# Changing a minibinder against a phage tail assembly protein

The starting design is a 70-residue helical minibinder that sits against a phage tail assembly protein from Desulfovibrio.

Target: MEVRTKVIILGTPLKVKEKEVLELTMREPLVEDMLEAAELAGDMSTAARLEVCTFAHLCDVPLADLLRMRQADYTKLQEAYGFLARSAPREEATCEKQCLSSENAPDGDGGK

Starting design: SEIRKNAKEILQKFIEAFQEGDNIRDAFEEIVEEYEDEISEKARELAREALESGSPALMIIVLAYVLKKA

The binder's fourth helix lies across a largely nonpolar patch formed by target Met34, Leu35, Leu50 and Tyr81. Its first helix reaches target Val31 and Ala85, while its third meets target Ser45 through Ala47.

Each candidate adds changes to the baseline, the best design so far. All structures and binding effects here are computed estimates, not measurements. Target residues are labelled as such, and all others are the binder's.

## Q19I, L46I, Y65Q and K69L

Gln19 and Tyr65 hydrogen-bond to the backbone of target Ala85 and Gly42, respectively. Leu46 rests on target Thr46 and Ala47, and Lys69 on target Gly42.

Compared with the baseline, these changes are predicted to reduce affinity sharply. No reliable pose emerges. Isoleucine cannot make Gln19's side-chain hydrogen bond, and glutamine lacks Tyr65's ring, so either loss could matter.

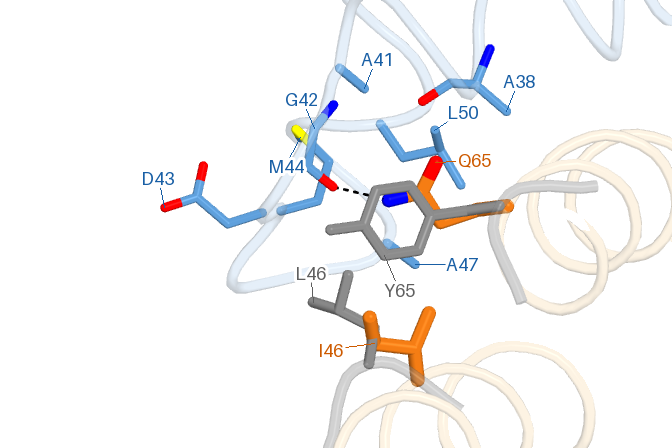
Y65Q and L46I near target Gly42, Ala47 and Leu50, with old side chains gray, new ones orange and target residues blue. These views use one predicted model apiece and draw its polar contacts as dashes; only those that persist from model to model count as bonds in the text.

## F18Y, Q19G, I61L and A64L

Phe18 and Gln19 meet the target around Ala85. Ile61 nestles among target Met34, Leu50, Glu51, Thr54 and Tyr81, while Ala64 touches target Met34 and Leu35.

If these changes go ahead, the baseline is expected to remain much the better binder. The candidate's placement is uncertain. Reshaping Ile61 while enlarging Ala64 may disturb a close fit.

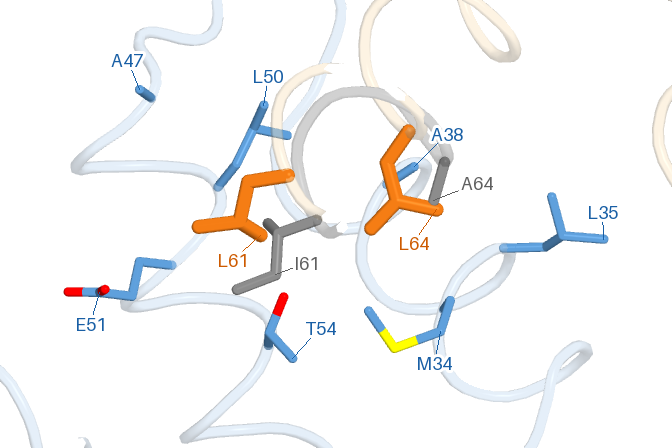
I61L and A64L beside target Met34, Leu35 and Leu50.

## K8R, F18Y, A43N and A57I

Lys8 forms a salt bridge with target Glu32, Phe18 leans on target Ala85 and Arg86, and Ala57 touches target Tyr81. Ala43 has no lasting contact.

Modelled with the target, this candidate appears to bind more strongly, and it becomes the baseline. Arg8 and Tyr18 keep those partners, Asn43 stays off the interface, and Ile57 adds target Gly82. Ile61 leaves target Tyr81, but Lys42 pairs with target Asp43, Val62 meets target Ala47, and Tyr65 bonds to target Met44's backbone. Fuller packing may help, though no change is tested alone.

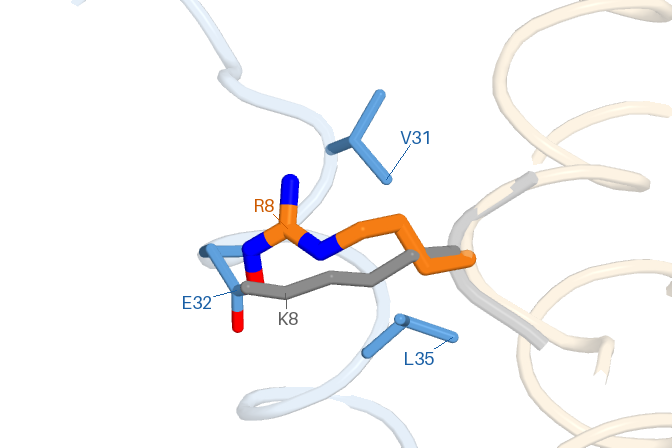
K8R beside target Val31, Glu32 and Leu35.

## R8W, K42S, Y65L and K68N

Arg8, Lys42 and Lys68 pair with target Glu32, Asp43 and Glu39, respectively. Tyr65 bonds to the backbone of target Gly42 and Met44.

Predicted affinity falls far below the baseline's, with no dependable pose. Stripping positive charges from opposite an acidic surface is a plausible cause, as is losing the tyrosine hydroxyl.

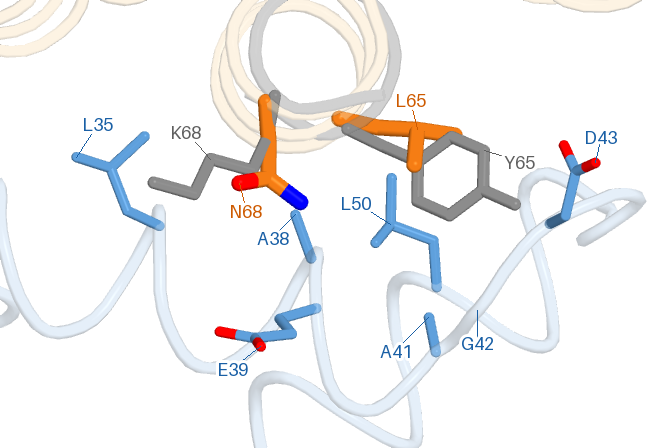
Y65L and K68N near target Glu39, Gly42 and Leu50.

## A7L, K42H, L46A and L58V

Ala7 grazes target Leu35, and Lys42 pairs with target Asp43. Leu46 rests on target Thr46, and Leu58 on target Ala47 and Glu51.

With these changes, the baseline is expected to stay the better binder. Leu7 packs against target Leu35, and His42 trades the salt bridge for bonds to the backbone of target Met44 and Ser45. Ala46 and Val58 hardly reach the target, so thinner packing may outweigh the gains.

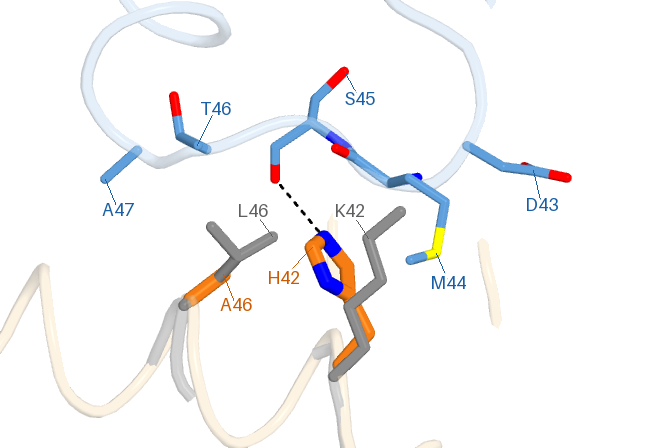
K42H and L46A along target Asp43 through Ala47.

## L11R, Q19E, I60L and I61T

Leu11 covers target Val31 and Leu35, and Gln19 bonds to target Ala85. Ile60 skims target Met34 and Tyr81, next to the well-enclosed Ile61.

In the model, this candidate looks a far weaker binder and finds no convincing pose. Arg11 and Thr61 probably bring too much polarity to greasy surfaces.

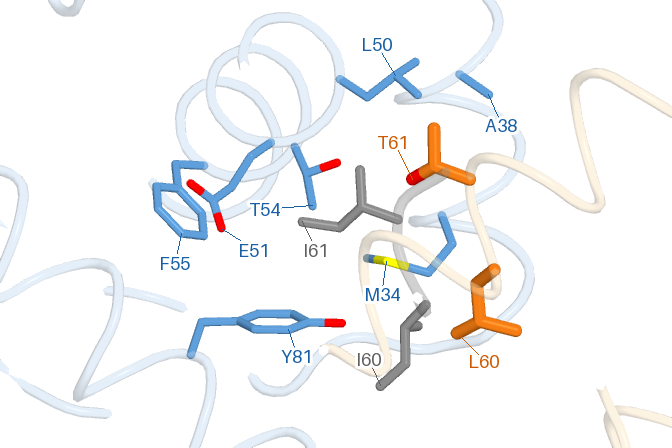
I61T and I60L near target Met34, Leu50 and Tyr81.

## E49S, I60V, I61T and K68L

Glu49 bonds to target Ala47's backbone, Ile60 and Ile61 face target Met34, and Lys68 pairs with target Glu39.

These changes are predicted to cut affinity steeply. Ser49 loses contact, and Thr61 keeps only target Leu50. Val60 meets target Met34, Leu68 meets target Leu35, and Arg4 picks up target Glu32 and Glu39, but these gains apparently cannot offset the emptier centre.

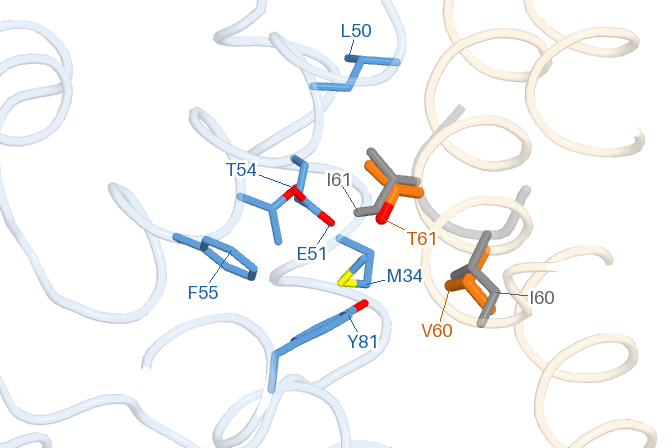
I61T and I60V near target Met34, Leu50 and Thr54.

## L11V, Y18D, Q19W and I61R

Leu11 covers target Val31 and Leu35, Tyr18 and Gln19 sit by target Ala85 and Arg86, and Ile61 fills the space beside target Leu50.

Should these go ahead, the baseline is expected to bind far better. No trustworthy pose results. Arginine is probably too long and too charged for Ile61's niche.

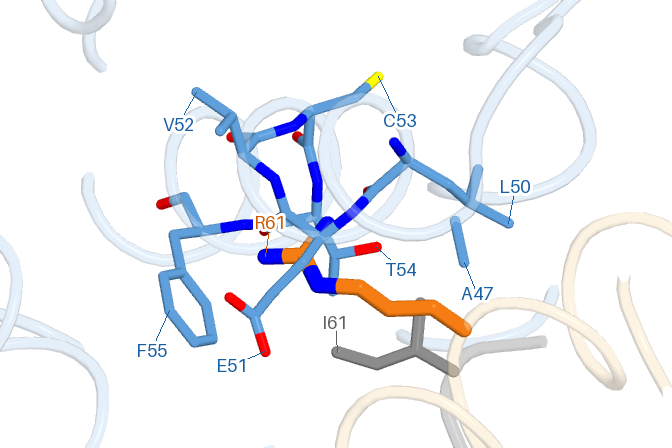
I61R near target Leu50, Glu51 and Thr54, with the candidate laid onto the baseline's pose.

## Y18E, L46M, A64Y and Y65D

Tyr18 leans on target Ala85 and Arg86, Leu46 on target Thr46, and Ala64 on target Met34. Tyr65 lies against target Ala38, Ala41, Met44 and Leu50.

The modelled candidate seems a much weaker binder, and its position is unresolved. Aspartate likely cannot replace Tyr65's broad ring, while tyrosine may overfill position 64.

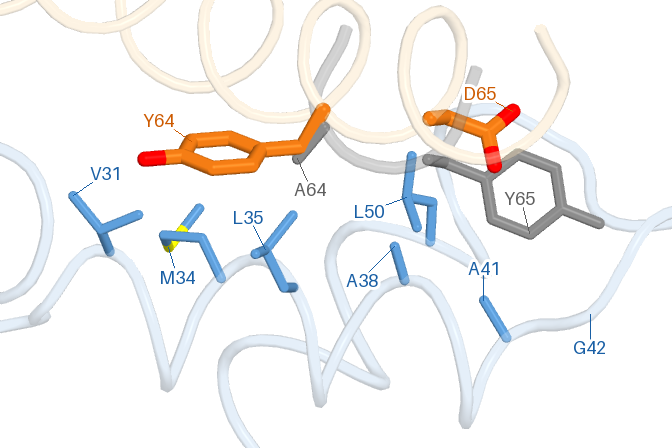
Y65D and A64Y near target Met34, Ala38 and Leu50.

## R44L, E49Q, L58K and K69H

Arg44 makes no steady contact. Glu49 and Lys69 bond to the backbone of target Ala47 and Glu39, respectively, and Leu58 touches target Ala47 and Glu51.

These changes are predicted to enhance affinity, and all carry into the new baseline. Lys58 keeps leucine's partners, adds target Ala48 and forms a salt bridge with target Glu51. Gln49 retains its hydrogen bond, His69 bonds to target Ala38's backbone, and Leu44 stays clear. Lysine's greasy stem and charged tip plausibly suit this spot, though its share of the gain is unknown.

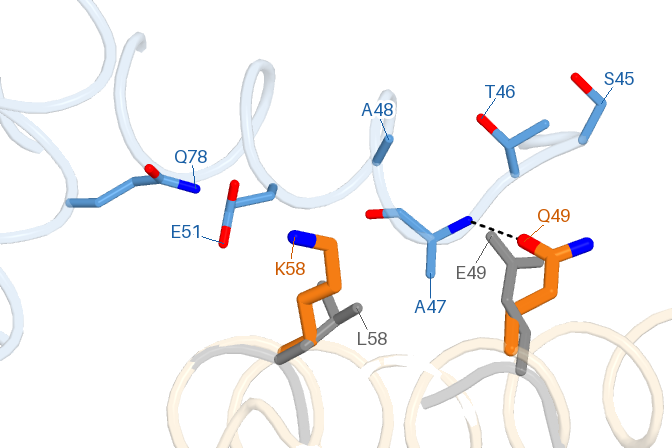
L58K and E49Q near target Ala47, Ala48 and Glu51.

## Q12M, E20N, I57P and Y65H

Gln12 touches target Val31, and Glu20 brushes target Arg90. Ile57 packs against target Phe55, Gln78 and Tyr81, while Tyr65 bonds to the loop around target Gly42.

With these in place, the baseline is expected to be far the better binder. Met12 keeps its contact, Asn20 has none, and Pro57 shifts toward target Ala85. His65 loses the backbone hydrogen bonds, perhaps because it is too short.

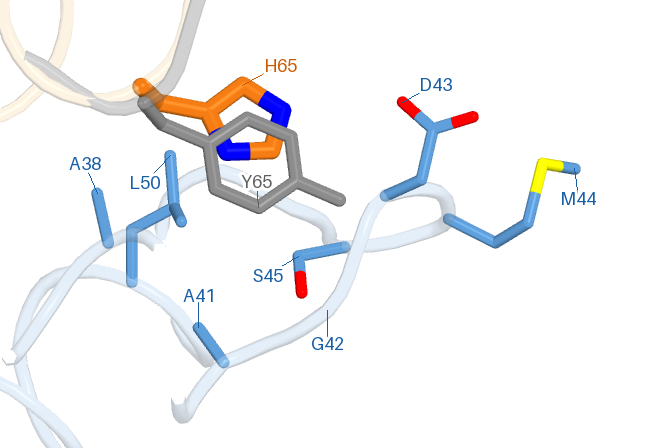
Y65H beside target Gly42, Asp43, Met44 and Leu50.

## A7F, L11F, E20Q and I57Y

Ala7 and Leu11 face target Leu35, Glu20 brushes target Arg90, and Ile57 reaches target Phe55, Gln78 and Tyr81.

In the modelled complex, this candidate appears much weaker. Phe7 meets target Leu35, Phe11 swaps that residue for target Met34, and Gln20 makes no contact. Tyr57 loses target Phe55, and Ile61 loses target Met34. The added rings may wedge the surfaces apart.

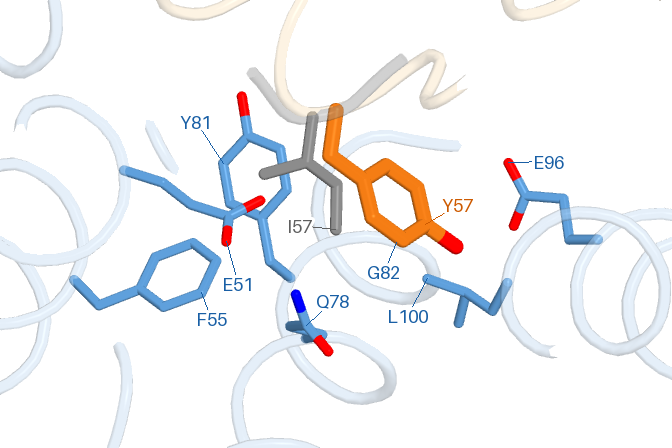
I57Y near target Phe55, Gln78 and Tyr81.

## Q12M, Y18F, V62I and A64L

Gln12 touches target Val31, Tyr18 target Ala85 and Arg86, Val62 target Ala47, and Ala64 target Met34.

Predicted affinity drops heavily against the baseline, and no pose is credible. Phenylalanine occupied position 18 at the start, so crowding from Ile62 or Leu64 seems a likelier cause.

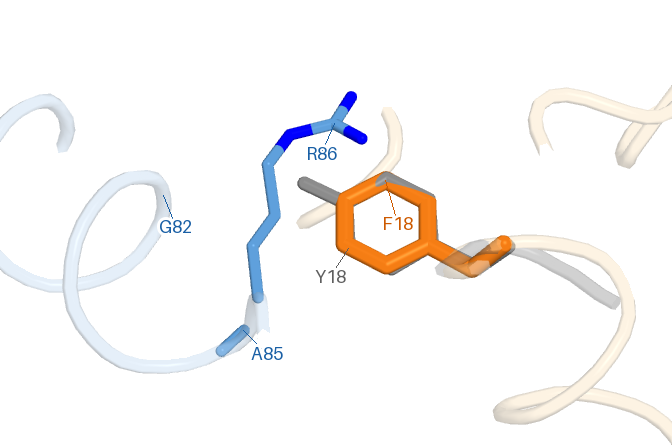
Y18F by target Gly82, Ala85 and Arg86, with the candidate laid onto the baseline's pose.

## A7F, Q19E, A64V and K68Y

Ala7 grazes target Leu35, Gln19 bonds to target Ala85, Ala64 touches target Met34, and Lys68 pairs with target Glu39.

If these go ahead, the baseline is predicted to keep the advantage. Phe7, Val64 and Tyr68 all pack on target Leu35, and Glu19 bonds to target Arg86 and Ser87. However, the salt bridges to target Glu32 and Glu39 disappear, which may cost more than the packing earns.

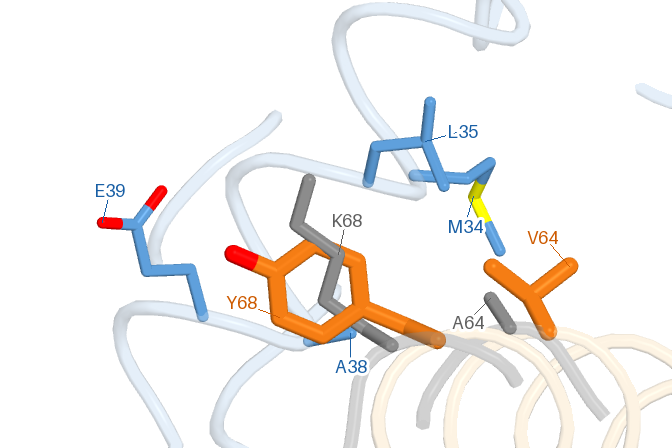
K68Y and A64V near target Met34, Leu35 and Glu39.

## R8W, Y18M, Q49Y and K58H

Arg8 and Lys58 pair with target Glu32 and Glu51, respectively. Tyr18 leans on target Ala85 and Arg86, and Gln49 bonds to target Ala47.

As modelled, this candidate seems to bind far more weakly. Trp8 and Tyr49 offer only packing, Met18 scarcely reaches the target, and His58 keeps just a hydrogen bond to target Glu51. The lost charge pairs probably contribute.

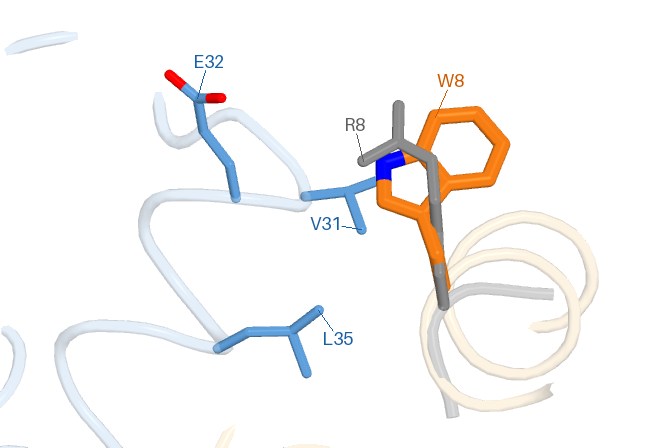
R8W beside target Val31, Glu32 and Leu35.

## L11S, Q19Y, K58Q and I60Q

Leu11 covers target Val31 and Leu35, Gln19 bonds to target Ala85, Lys58 pairs with target Glu51, and Ile60 skims target Met34 and Tyr81.

These changes are predicted to lower affinity greatly. Ser11 loses contact, Tyr19 moves to target Ala88, and Gln60 rests on target Tyr81. Gln58 hydrogen-bonds to target Glu51 without a charge pair, and Arg8's salt bridge vanishes, suggesting a loosened first helix.

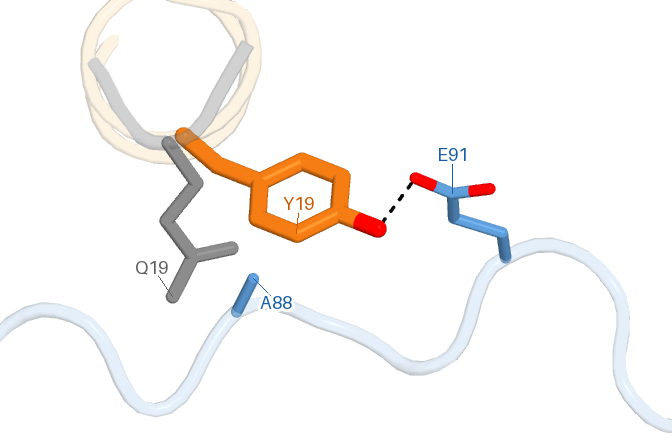
Q19Y near target Ala88 and Glu91, with the baseline binder laid onto the new pose.

## What this target wants

The best design carries K8R, F18Y, A43N, R44L, E49Q, A57I, L58K and K69H. Its interface is modelled with confidence, and it is predicted to bind far better than the start.

Final design: SEIRKNAREILQKFIEAYQEGDNIRDAFEEIVEEYEDEISEKNLELARQALESGSPIKMIIVLAYVLKHA

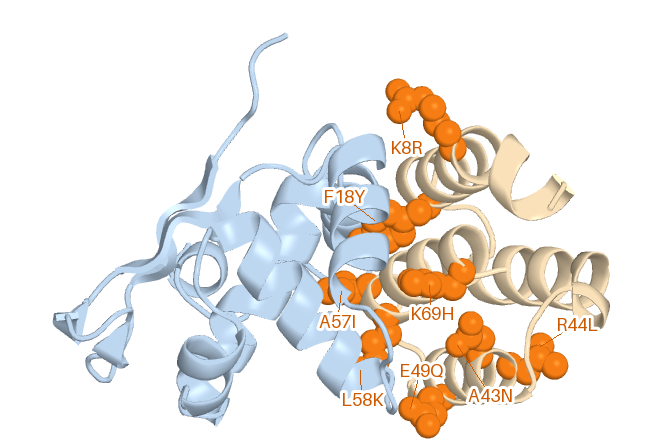
The final complex, with the target pale blue, the binder pale orange and side chains that differ from the start as orange spheres.

Changes always came in groups, so single-position preferences are inferences. The predictions favor a snug aliphatic core: Leu11 on target Val31 and Leu35, Ile57 by target Tyr81, Ile61 between target Met34 and Leu50, and a small Ala64. Tyr65 supplies both a ring and hydrogen bonds to the target's loop backbone.

Around that core, they favor positive side chains at 8, 42, 58 and 68, facing target Glu32, Asp43, Glu51 and Glu39, respectively. An aromatic ring suits position 18, and glutamine at 19 and 49 can bond to the target's backbone. The predictions argue against polar residues at 11 or 61, extra bulk at 7 or 64, replacing Tyr65, and trading salt bridges for packing.